Antibody mutations at the surface of an Agromyces DUF1330 protein

The antibody Fv in these trials covers a mixed surface on a DUF1330 domain-containing protein from Agromyces: a helix rich in leucine and alanine, neighbouring strands with hydrophobic side chains, and several charged residues.

Target sequence: MCCLLWAQPGLEDDLVAYEDRVLALLPDYGIEVTERIRSDRGPQRPVEVQLYRVPGQALLDAYLADPRRLELAAERDRVVARTELFRVSSP

Starting antibody: VH: EVQLVQSGAEVKKPGASVKVSCKASGYTTTEAQVHWVRQAPGQGLEWIGGIIEPLGNTVYRRKFQGRVTMTADTSTSTVYMELSSLRSEDTAVYYCARQDVNPEDVVWGQGTLVTVSS VL: DVQVTQSPSSLSASVGDRVTITCRSSQSIVEYPEFITYSWYLHKPGKAPQLLIYEGSNRASGVPDRFSGSGSGTDFTLTISSLQPEDFATYYCMQHFAMNNTFGQGTKVEIK

Structures and outcomes alike come from computation, not from measurement. Antibody residues are labelled heavy or light and numbered sequentially along each chain; residues without a chain label belong to the target. The starting antibody serves as the current lead until a variant outranks it.

1. Light Y32, in CDR-L1, rests against target L64, T83 and L85. Does light Y32R weaken binding? Prediction: Yes, it does, and the mutation is dropped. The variant cannot be placed on the target with confidence, so its contacts are unknown. A charged arginine is probably a poor substitute for a ring on this largely nonpolar patch.

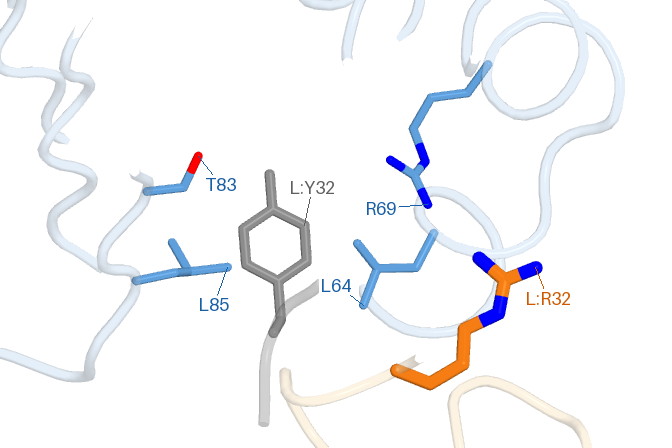
Light Y32R is laid onto the earlier design's pose near L64, R69, T83 and L85, with the old side chain gray, the new one orange and target residues blue. The close-ups each come from a single predicted structure, whose polar contacts are dashed; the text goes by what most predictions agree on, which may be fewer bonds.

2. Light F35, also in CDR-L1, touches M1, L60 and L85. Does the light F35L variant retain, exceed or fall short of the binding of the current lead? Prediction: It exceeds it by a wide margin and becomes the current lead. Leucine keeps L60 and L85 but gives up M1, while light Y32 gains C3. The smaller hydrophobic side chain may let the loop settle more comfortably.

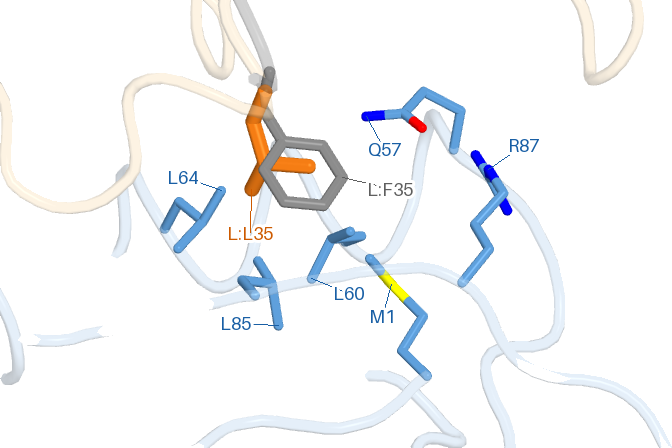
Light F35L is shown with target M1, L60, L64 and L85.

3. Heavy V101, in CDR-H3, only grazes G56. Does heavy V101L favour or disfavour binding? Prediction: It does neither, so the current lead stands. The longer leucine lies against G56 and L59, but the added contact brings no clear benefit.

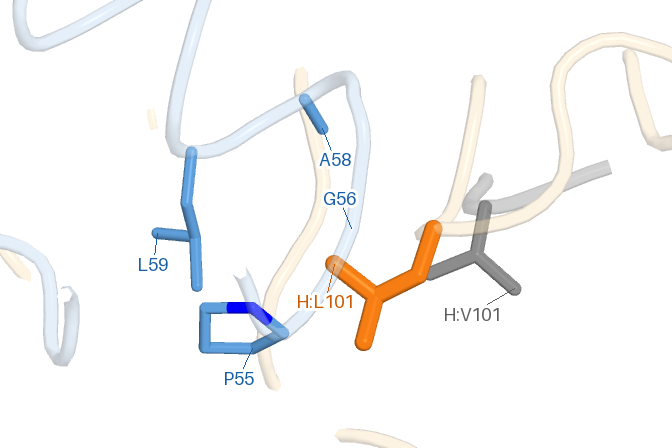
Heavy V101L is shown with target P55, G56, A58 and L59.

4. Heavy I52, in CDR-H2, sits against A58 and A62 on the target helix. What happens to binding in the heavy I52F variant? Prediction: It likely goes up, and the mutation is carried forward. Phenylalanine contacts Y29, L59 and A62, suggesting that its ring bridges two helices better than isoleucine can. Among other shifts, heavy V101 gains a backbone hydrogen bond with Q57, while heavy Q33 loses its hydrogen bond to D61.

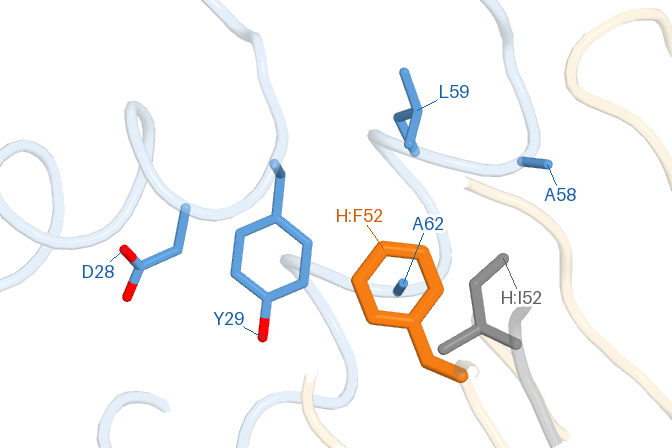
Heavy I52F is shown with target Y29, A58, L59 and A62.

5. Light Y32 now touches L64, R76, T83 and L85, whereas light N101, in CDR-L3, has no lasting target contact. Do light Y32E and light N101L together weaken binding? Prediction: Yes, they do, and neither is kept. Glutamate forms a salt bridge with R76 and retains T83 but loses both leucines, and light L101 remains unengaged. Hydrogen bonds from heavy N57 to Y29 and light E34 to L85 also disappear. Lost ring packing may outweigh the salt bridge, though the two mutations are not separated.

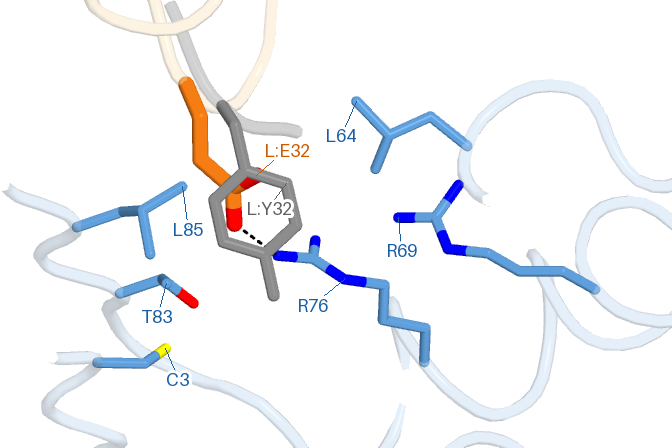
Light Y32E is shown with target L64, R76, T83 and L85.

6. Light L35 lies against L60 and L85. Does the light L35P variant retain, exceed or fall short of the current lead's binding? Prediction: It falls short, so leucine stays. Proline only brushes Q57, L64 and L85. Nearby, light E31 loses its salt bridge with R69, light Y32 leaves L64, and light E34 loses its hydrogen bond to the L85 backbone. Proline's constrained backbone plausibly distorts CDR-L1.

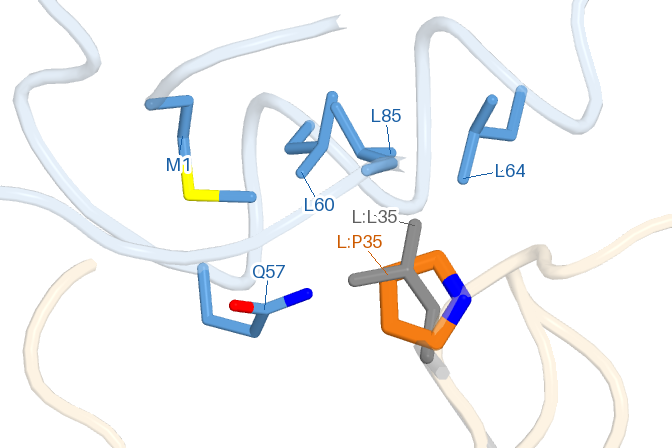
Light L35P is shown with target Q57, L60, L64 and L85.

7. Heavy F52 contacts Y29, L59 and A62, and light L35 contacts L60 and L85. Does pairing heavy F52R with light L35M favour or disfavour binding? Prediction: It strongly disfavours binding, and the pair is dropped. Arginine keeps only A62, while methionine touches M1, L64 and L85. Heavy Q33 and heavy V101 lose their hydrogen bonds to the target backbone. Removing the aromatic ring is a plausible cause, but methionine may share the cost.

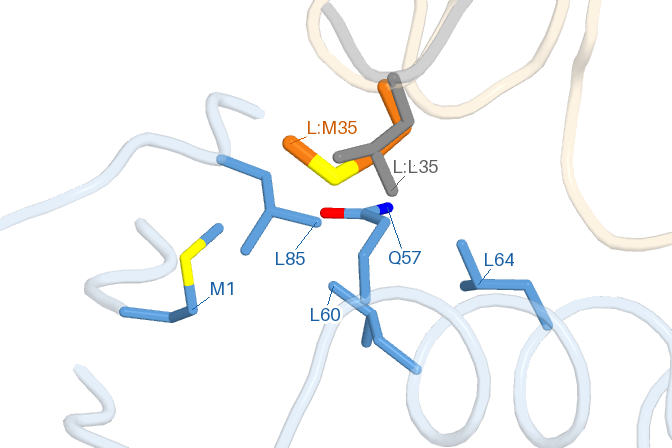
Light L35M is shown with target M1, L60, L64 and L85.

8. The ring of heavy F52 still spans Y29, L59 and A62 in the current lead. What happens to binding in the heavy F52E variant? Prediction: It likely drops sharply, and phenylalanine stays. The modelled complex is too uncertain to reveal new contacts. Pressing a carboxylate against these mostly nonpolar residues would probably strip it of water with little compensation.

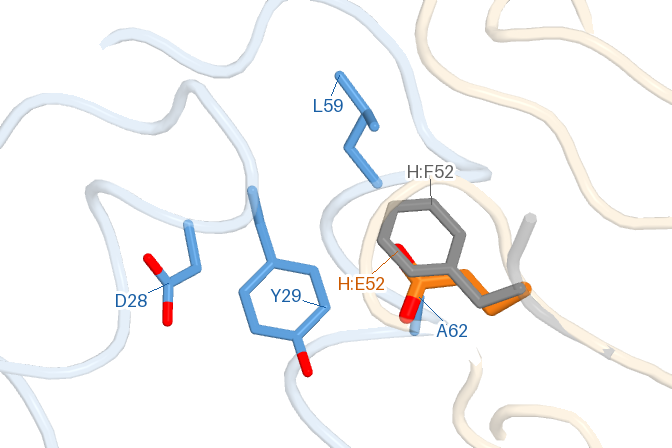
Heavy F52E is laid onto the earlier design's pose near target D28, Y29, L59 and A62.

9. Heavy V101 touches L59 and shares a backbone hydrogen bond with Q57, while light F97, in CDR-L3, makes no consistent contact. Do heavy V101L and light F97Y together weaken binding? Prediction: No, they strengthen it, and both enter the current lead. Leucine adds G56 to the existing contacts, tyrosine grazes L64, and light Y32 trades R76 for C3. Heavy V101L alone looks neutral in trial 3, but that variant lacks heavy F52, so neither mutation can take sole credit here.

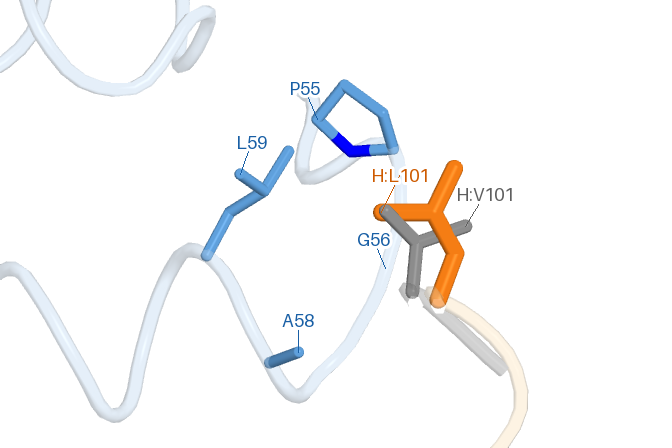
Heavy V101L is shown beside target P55, G56, A58 and L59.

10. Light Y32 nestles against C3, L64, T83 and L85. Does the light Y32F variant retain, exceed or fall short of the current lead's binding? Prediction: It retains it, and the current lead is unchanged. Phenylalanine loses C3 but keeps the rest. Alongside the charged replacements, this suggests that the ring matters more than its hydroxyl.

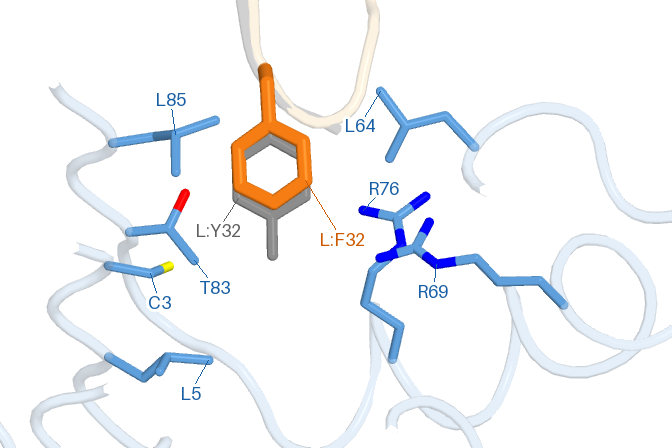
Light Y32F is shown with target C3, L64, T83 and L85.

11. Light Y97 makes only glancing contact with L64. Does light Y97G favour or disfavour binding? Prediction: It disfavours binding, so tyrosine stays. Glycine has no persistent target contact, although light Y32 gains a hydrogen bond to R76 and the light L35 backbone gains one to Q57. The contacts do not explain the decline; perhaps a bulky side chain here supports the loop's shape.

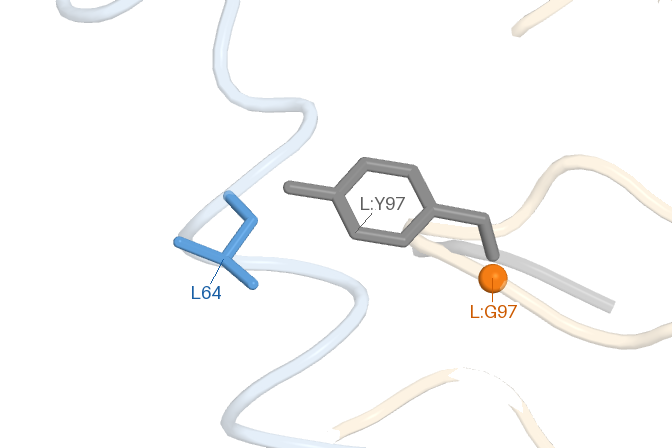
Light Y97G is shown with target L64.

12. Heavy F52 continues to cover Y29, L59 and A62. What happens to binding when heavy F52I restores the starting residue? Prediction: It likely goes down, and the reversion is dropped. Isoleucine touches A58, L59 and A62 but misses Y29, and heavy N57 loses contact with P67. Heavy Q33 regains its hydrogen bond to D61, apparently without making up the difference. As in trial 4, the ring's reach to Y29 seems valuable.

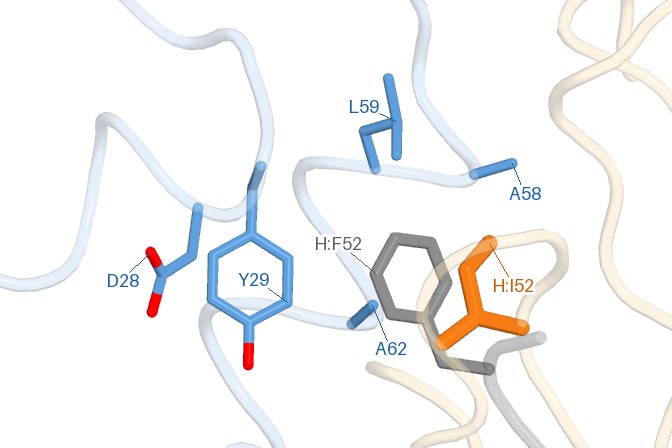
Heavy F52I is shown with target Y29, A58, L59 and A62.

13. Heavy L101 lies against G56 and L59, with a backbone hydrogen bond to Q57. Does heavy L101H weaken binding? Prediction: No, binding looks unaffected, and leucine remains in the current lead. Histidine touches L59 and bonds backbone to backbone with both Q57 and A58. Such bonds need no particular side chain, which may explain the tolerance.

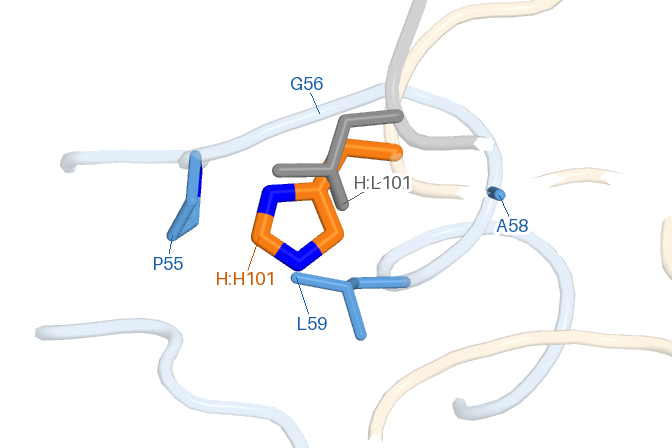
Heavy L101H is shown with target P55, G56, A58 and L59.

14. In CDR-H2, heavy L55 touches D28 and Y29, while heavy N57 hydrogen-bonds to Y29 and rests on P67. Does a variant with heavy L55F and heavy N57G retain, exceed or fall short of the current lead's binding? Prediction: It falls short, and neither mutation is kept. Phenylalanine has the same partners as leucine, but glycine loses those of asparagine. That loss is a likely reason, although neither mutation is tested alone.

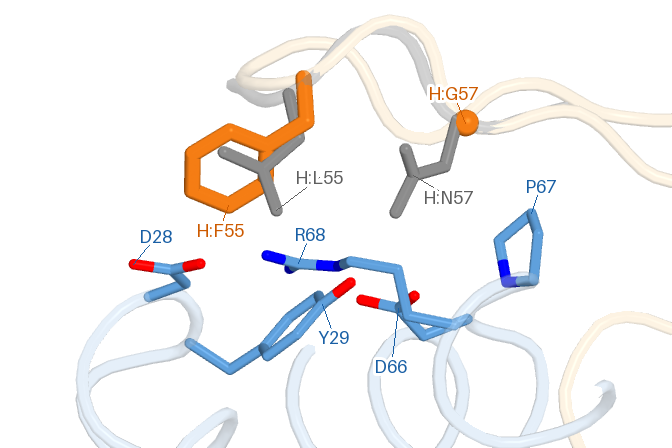
Heavy L55F and heavy N57G are shown with target D28, Y29 and P67.

15. Light V30, in CDR-L1, has no regular partner on the target. Does light V30T favour or disfavour binding? Prediction: It does neither, and valine stays. Threonine also makes no lasting contact. Elsewhere, heavy L101 gains a backbone hydrogen bond with A58 and light Y32 loses C3. A similarly shaped side chain outside the contact surface probably changes little.

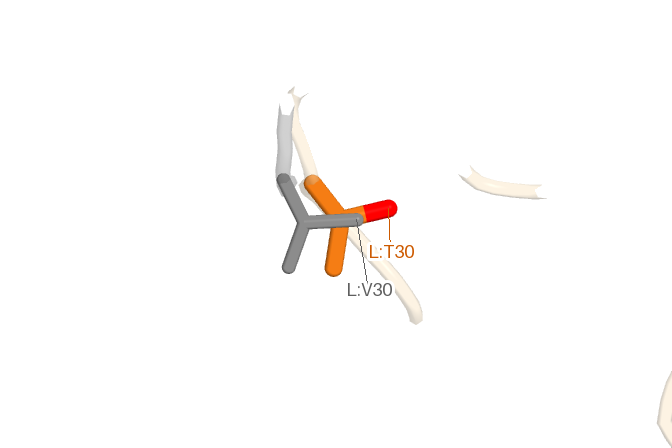
Light V30T is shown with no target residue close enough to be drawn.

The best design overall is the variant from trial 9, carrying heavy I52F, heavy V101L, light F35L and light F97Y. It ranks far above the start in predicted binding, and its interface is modelled with confidence.

Final antibody: VH: EVQLVQSGAEVKKPGASVKVSCKASGYTTTEAQVHWVRQAPGQGLEWIGGIFEPLGNTVYRRKFQGRVTMTADTSTSTVYMELSSLRSEDTAVYYCARQDLNPEDVVWGQGTLVTVSS VL: DVQVTQSPSSLSASVGDRVTITCRSSQSIVEYPELITYSWYLHKPGKAPQLLIYEGSNRASGVPDRFSGSGSGTDFTLTISSLQPEDFATYYCMQHYAMNNTFGQGTKVEIK

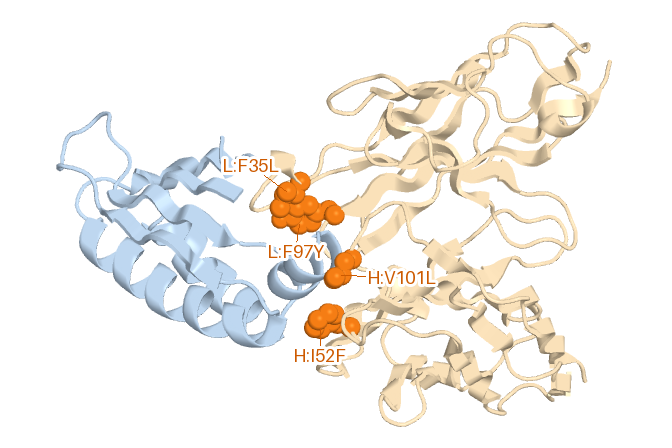
The whole final complex is shown with the target pale blue, the antibody pale orange and the side chains that differ from the start as orange spheres.

On this target, the predictions favour well-fitted hydrophobic side chains on two patches. Heavy position 52 does best with phenylalanine across Y29, L59 and A62. Around L64 and L85, light position 32 suits an aromatic ring, either tyrosine or phenylalanine, while light position 35 prefers leucine to bulkier phenylalanine or rigid proline. Heavy position 101 is more permissive, accepting leucine or histidine while its backbone bonds to Q57.

Polar contacts surround these patches in the final model. Heavy Q33 hydrogen-bonds to the A58 backbone, heavy N57 to Y29, light E34 to the L85 backbone and light H96 to D61. Light E31 forms salt bridges with R69 and R76, and light E55 with R87. These look worth preserving, though no trial isolates their value. The predictions argue against charged replacements at heavy 52 or light 32, glycine at light 97 and, less certainly, glycine at heavy 57.